Designing a minibinder against a carboxymuconolactone decarboxylase-like protein

The target is a carboxymuconolactone decarboxylase-like domain-containing protein from a Nitrospinota bacterium.

Target sequence: MNFMRGAAINGWKIFLFSRFSWRESTMADDFFEPAIRSQNLRHGEGHGERVFSRLNEFDPDFSMLMQRFVWGGLYSREVLPQKVRELCSIAALCVTGKLSQLRSHFSAARKLGVDDKEIMEVIFQMAVYGGAPVVLEGLKVFEEWLASSEIQTETGEEKE

Starting binder sequence: ELSEKDRERERLLRALVREYQASGGASPAQLEAAVERFRRIIRLARARGRDSDAEEERRRRAR

Computed backbone of the complex, before any changes:
Amino acid sequence: MNFMRGAAINGWKIFLFSRFSWRESTMADDFFEPAIRSQNLRHGEGHGERVFSRLNEFDPDFSMLMQRFVWGGLYSREVLPQKVRELCSIAALCVTGKLSQLRSHFSAARKLGVDDKEIMEVIFQMAVYGGAPVVLEGLKVFEEWLASSEIQTETGEEKE
Amino acid sequence: ELSEKDRERERLLRALVREYQASGGASPAQLEAAVERFRRIIRLARARGRDSDAEEERRRRAR
Repeated sequence: MNFMRGAAINGWKIFLFSRFSWRESTMADDFFEPAIRSQNLRHGEGHGERVFSRLNEFDPDFSMLMQRFVWGGLYSREVLPQKVRELCSIAALCVTGKLSQLRSHFSAARKLGVDDKEIMEVIFQMAVYGGAPVVLEGLKVFEEWLASSEIQTETGEEKE
Repeated sequence: ELSEKDRERERLLRALVREYQASGGASPAQLEAAVERFRRIIRLARARGRDSDAEEERRRRAR
């Protein structure tokens, strides 16, 4: 039985409950390929497959939730250009103080073609919502990321 | 050298941090550290060759 056959009920719980038996239908799911492609677009070839494989070992339900809802259901949507979607993520993480996740989103934004000065512009704009502390902390993480990326570029690998 | 847009950003950063200092939130050393960090960010961004202006110029020449 496949609970994922698109019950049109607006509900996070229905989606989670439906994936309880997803293992046998995972590769036929309409969300899986877009989810993998969205992750690879942001993080490089093979990344989505590795994340799926690793998370699947720990918690298959959570792994499928990440693939279906986050990547396949939200991040793959084209209503917003992908680079704009990443800028929105950076703004949210910066103003909420979730700074540990900023670096991976800076890297994803760059891979999607976001200019470094566009990222800086977003960080400055967060002064409107969080004042100087948000901007100062965002710039600190941004500088550290730029410096780390320069080291990785010289060695031919990008650190994440 | 800073572009005009980057000089504007530095002026805004200085104004932001000075207001924060006036409320007791940052020291004079923190102001200068923030400006130094900003200038390092600009330097790093230019050195990577990922500045959109530099990339666009390279593409025009390649045609």

Every structure here, and every gain, loss or tie, is computed rather than measured.

1. Problem: Would you expect S52→D, in the binder's third helix, to destabilise the modelled complex? Solution: No, its stability likely stays the same. S52 hydrogen-bonds to the target's D115, whereas aspartate, which shares that residue's negative charge, makes no lasting contact. The hydrogen bond appears dispensable. The starting design remains the incumbent, the design to beat.

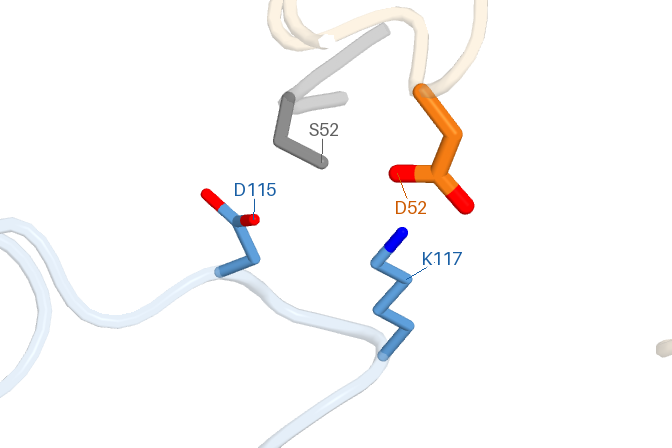
S52→D near target D115 and K117, with the old side chain gray, the new one orange and target residues blue. In every panel, a dashed line is a polar contact in that particular model; a bond that most other predictions lack is treated as absent in the text.

2. Problem: Tag the prediction for R37→M, in the binder's second helix, as better, worse or a tie. Solution: A tie. R37 lies against target L139, K140 and E143 and forms a salt bridge with E143. Methionine loses the bridge but touches the same residues, suggesting that a long, flexible chain matters more here than charge. R37 stays.

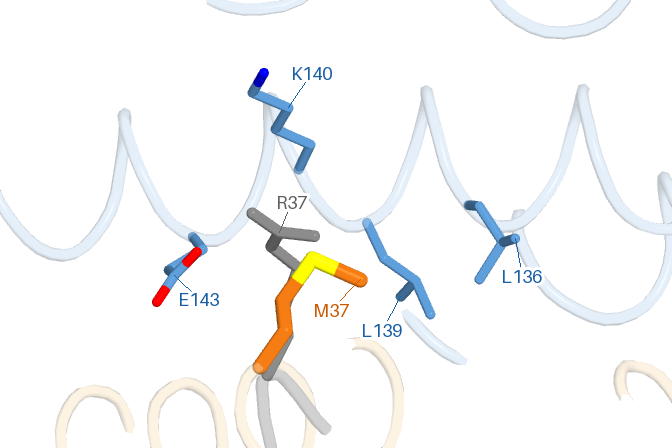
R37→M with target L136, L139, K140 and E143.

3. Problem: Is predicted binding better after L12→F, in the binder's first helix, or not? Solution: Better, yes. Leucine has no consistent contact with the target, while phenylalanine reaches the target's F124. The larger aromatic side chain probably helps by covering more of this hydrophobic surface. F12 joins the incumbent.

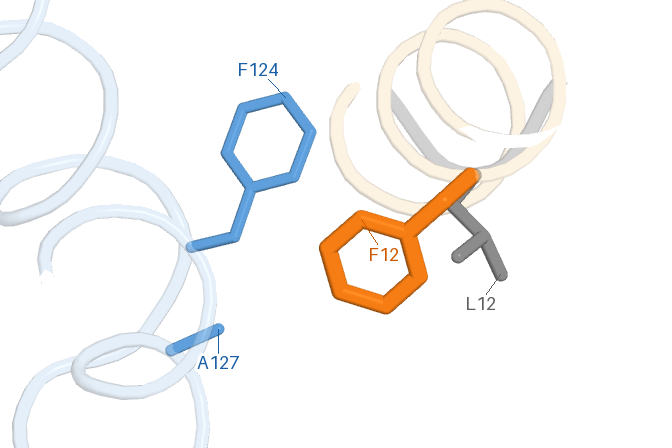
L12→F with target F124 and A127.

4. Problem: Y20→S in the binder's first helix, together with Q30→E in its second: good idea or bad idea for binding? Solution: Bad idea; predicted binding drops. Y20 rests across target A132, P133 and L136, but the small serine only grazes A132. Neither glutamine nor glutamate at position 30 holds a target contact. Losing the ring's nonpolar cover is the likelier cause, though the changes are not tested separately. Both are discarded.

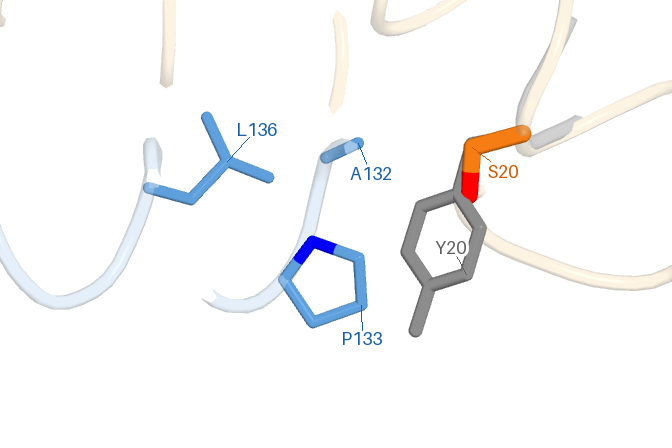
Y20→S with target A132, P133 and L136.

5. Problem: Does R37→Y, in the binder's second helix, leave it binding better or worse than the incumbent in the prediction? Solution: Much worse. Arginine runs along target L139 and K140 and pairs with E143; with tyrosine, the binder cannot be placed reliably. Lost charge alone is a poor explanation, since methionine is tolerated. A broad, rigid ring may not fit where a flexible chain does. R37 stays.

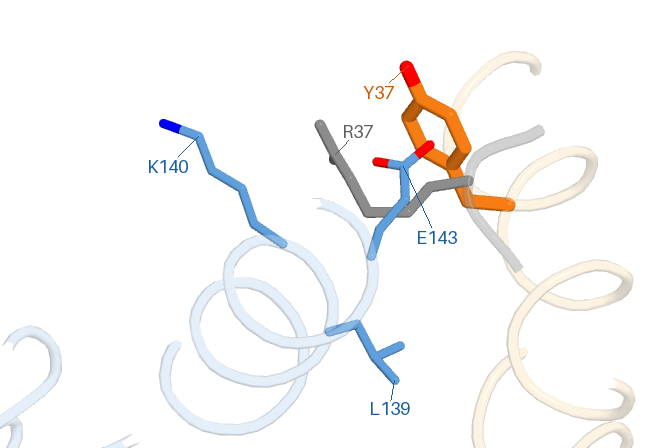
R37→Y, overlaid on the earlier design's pose, with target L139, K140 and E143.

6. Problem: Would you expect L13→W, in the binder's first helix, to destabilise the complex? Solution: Yes, it is likely destabilised, and severely. L13 sits against the target's L139, a natural hydrophobic pairing. The tryptophan variant has no trustworthy bound structure, so its contacts cannot be read, but the bulky ring may crowd a spot that leucine already fills. L13 is kept.

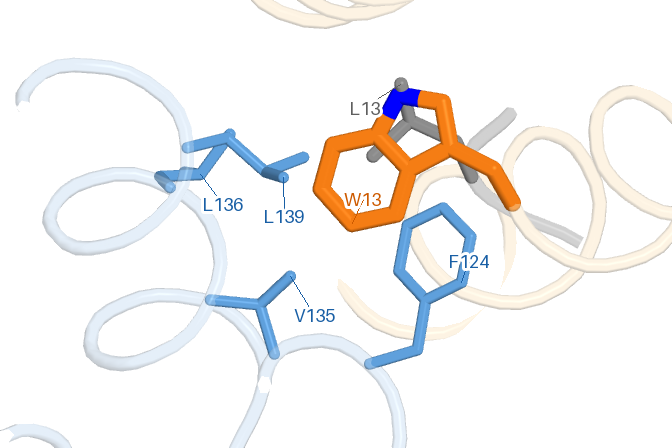
L13→W with target F124, V135, L136 and L139.

7. Problem: Which tag fits the prediction for S52→N, in the binder's third helix: better, worse or tie? Solution: Tie. Serine's hydrogen bond to target D115 gives way to one involving the backbone, and asparagine also leans on D115. In the adjoining binder loop, R50 and D51 gain backbone hydrogen bonds with target D116 and D115 respectively, while binder R48 leaves target R110. Extra polar contacts bring no net benefit, perhaps because water serves these groups about as well. The incumbent stands.

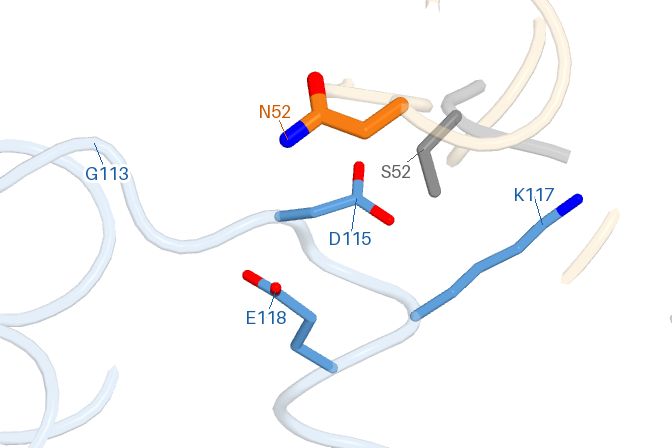
S52→N with target G113, D115, K117 and E118.

8. Problem: Is predicted binding better after R37→S and A47→R, both in the binder's second helix? Solution: No, it is far worse. R37 contacts target L139, K140 and E143, whereas A47 has no regular partner, and the double variant yields no dependable binding arrangement. Serine may be too short to cover the surface that arginine and methionine reach, but the new R47 could also be responsible. Neither change is kept.

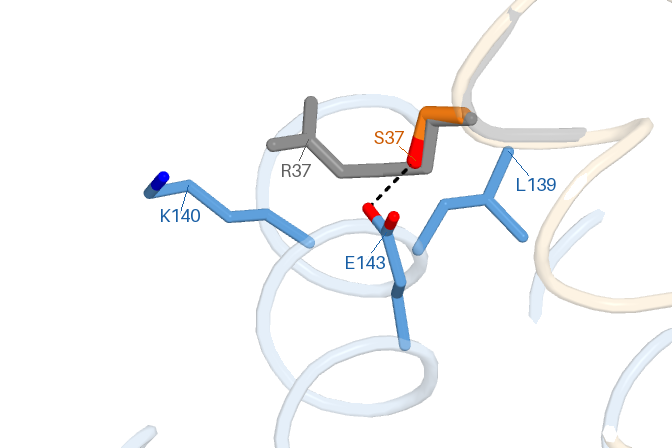
R37→S with target L139, K140 and E143.

9. Problem: Is I42→V, in the binder's second helix, a good or a bad idea for binding? Solution: Neither, really; predicted binding holds steady. Isoleucine touches the target's K117, and valine, a carbon shorter, no longer does so reliably. That contact seems to contribute little. The incumbent keeps I42.

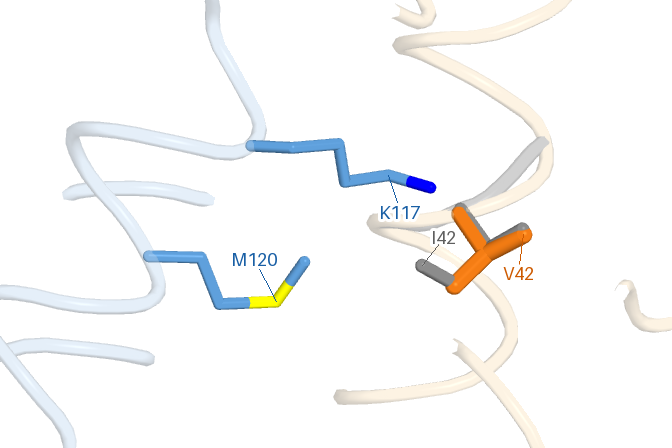
I42→V with target K117 and M120.

10. Problem: Tell me whether A34→M, in the binder's second helix, is predicted to bind better or worse than the incumbent. Solution: Worse. Alanine only brushes the target's L136, while methionine presses against it. A new hydrophobic contact would normally help, so the contacts do not explain the loss; the space may simply suit a small residue. A34 stays.

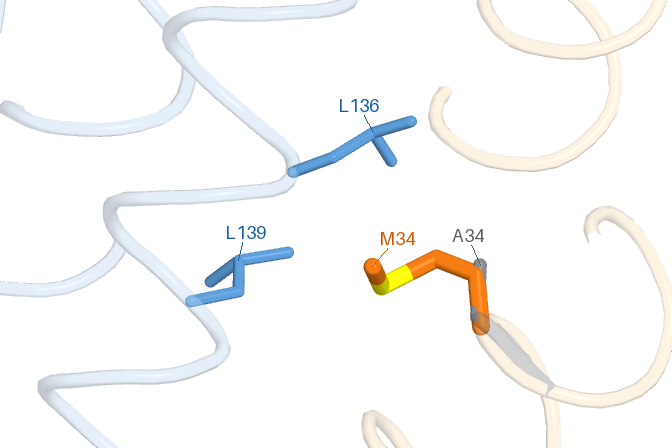
A34→M with target L136 and L139.

11. Problem: Would you expect R9→I, in the binder's first helix, to destabilise the complex? Solution: Yes, the prediction is a large loss of stability. Although R9 sits near the like charge of target K117, it lies along K117, M120 and F124 and forms a salt bridge with E121. With isoleucine, no convincing complex emerges. A short, branched side chain probably cannot replace arginine's combination of reach and charge. R9 is retained.

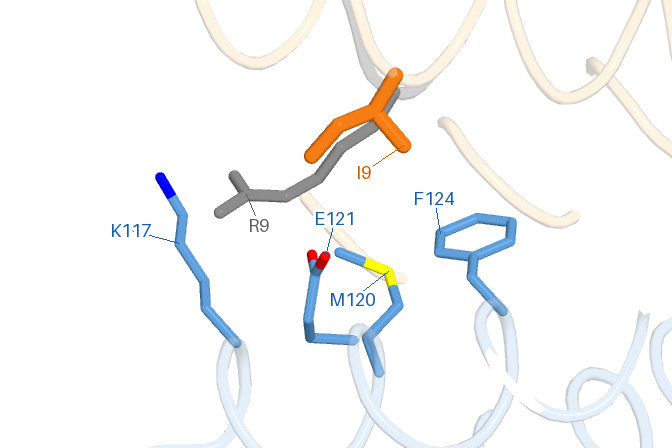
R9→I with target K117, M120, E121 and F124.

12. Problem: Tag the prediction for R48→N in the binder's second helix, combined with S52→E in its third: better, worse or tie? Solution: Tie. R48 lies against the target's R110, positive beside positive. Asparagine removes that pairing but only skims target L146, I151 and T155. Meanwhile, E52 replaces serine's hydrogen bond with a like-charge contact to target D115. The effects may cancel, or both may be small. Neither change goes forward.

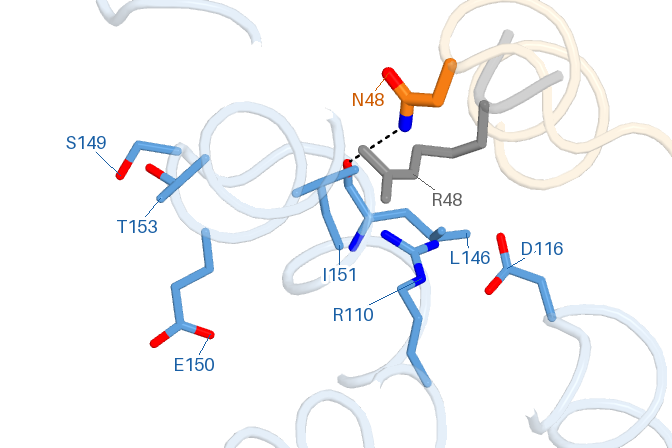
R48→N with target R110, D116, L146 and I151 among the residues drawn.

13. Problem: Is predicted binding better after R48→Q, in the binder's second helix, or not? Solution: Better, yes. In place of arginine's like-charge contact with target R110, neutral glutamine hydrogen-bonds to R110 and to the backbone of target L146. Binder I42 loses touch with target K117, a contact that already looked expendable. Glutamine plausibly both relieves repulsion and reaches partners that the shorter asparagine does not engage. Q48 joins F12 in the incumbent.

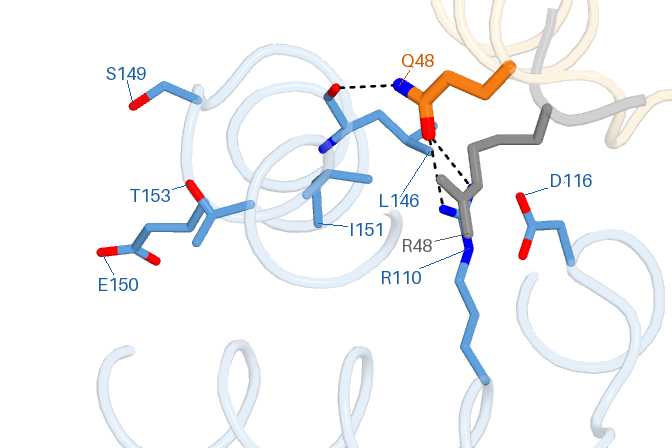
R48→Q with target R110, D116, L146 and I151 among the residues drawn.

14. Problem: A45→I in the binder's second helix, plus S52→P at the start of its third: good idea or bad idea? Solution: Good idea; predicted affinity rises. Alanine scarcely reaches target D116, whereas isoleucine nestles against D116, K117 and L146. Proline gives up the hydrogen bond to target D115, and binder D53 settles against target K117. Isoleucine may fill a gap, and proline may steady the start of the helix, but neither is tested alone. Both enter the incumbent.

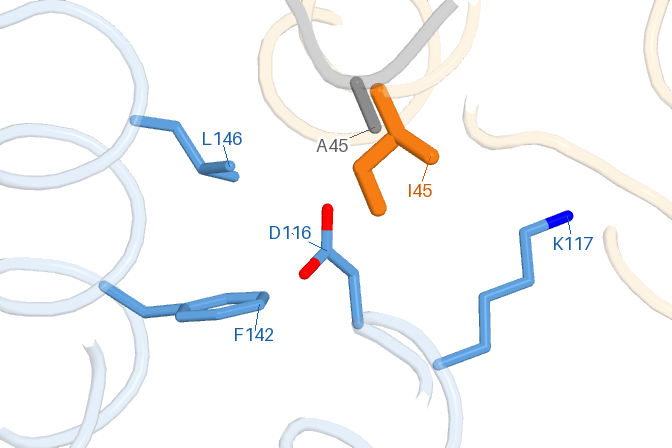
A45→I with target D116, K117, F142 and L146.

15. Problem: Does R37→M, in the second helix of the updated incumbent, make predicted binding better or worse? Solution: Neither; it looks about equal. Methionine keeps arginine's contacts with target L139 and K140 but loses E143 altogether. Binder Y20 also slips from target L136, and binder I41 from target L146. As in step 2, a long, flexible chain seems sufficient without the salt bridge. R37 stays.

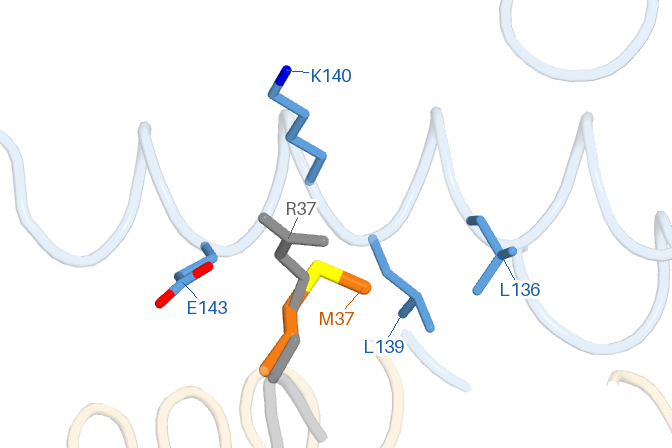
R37→M with target L136, L139, K140 and E143.

16. Problem: Would you expect F38→W, in the binder's second helix, to destabilise the complex? Solution: Yes, it is likely destabilised. Both rings sit against target M120 and F124. Elsewhere, binder I45 gains contact with target M120, while binder D53 stops resting on target K117. These shifts do not clearly explain the loss, though the larger ring may nudge its neighbours out of place. F38 is kept.

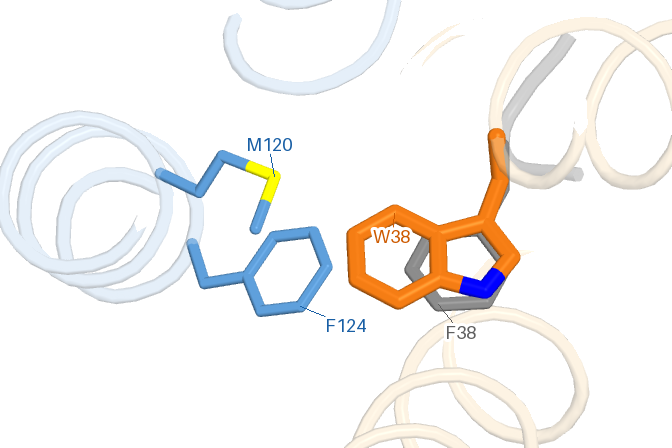
F38→W with target M120 and F124.

The best design overall is the incumbent from step 14, carrying L12→F, A45→I, R48→Q and S52→P. It is predicted to bind far better than the starting design, and its interface is modelled with confidence.

Final binder sequence: ELSEKDRERERFLRALVREYQASGGASPAQLEAAVERFRRIIRLIRAQGRDPDAEEERRRRAR

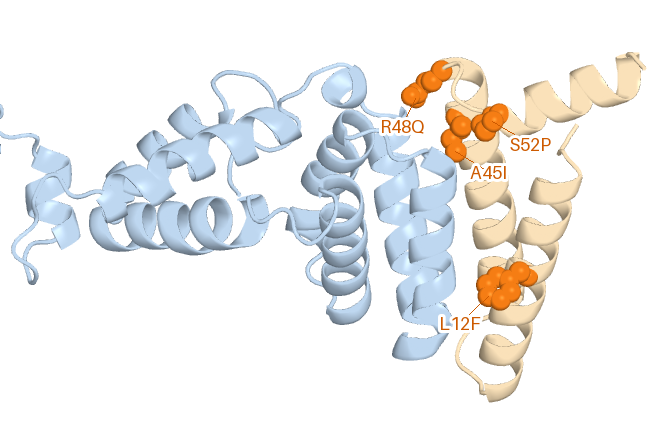
The whole final complex, with the target pale blue, the binder pale orange and the side chains that differ from the start as orange spheres.

For this target, the predictions favor a closely fitted hydrophobic core. Binder F12 and F38 meet target F124, with F38 also on M120. Binder L13, L16, V17 and Y20 cover the target surface formed by A127, A132, P133, V135, L136 and L139, while binder I41, L44 and I45 gather around target L146. Extra bulk is favored selectively: phenylalanine at binder position 12 and, alongside P52, isoleucine at 45.

Around that core, the predictions favor long side chains: arginine at binder position 9, arginine or methionine at 37, and neutral, hydrogen-bonding glutamine at 48, facing target R110. The final model also has salt bridges from binder R37 and R40 to target E143, from binder R50 to target D116, and from binder D6, D51 and D53 to target K117. Binder position 52 appears tolerant, and 42 accepts valine.

On the binder, the predictions argue against tryptophan at 13 or 38, methionine at 34, tyrosine at 37 and isoleucine at 9. Shrinking Y20 or R37 to serine also looks unwise, although each is tried only alongside another change.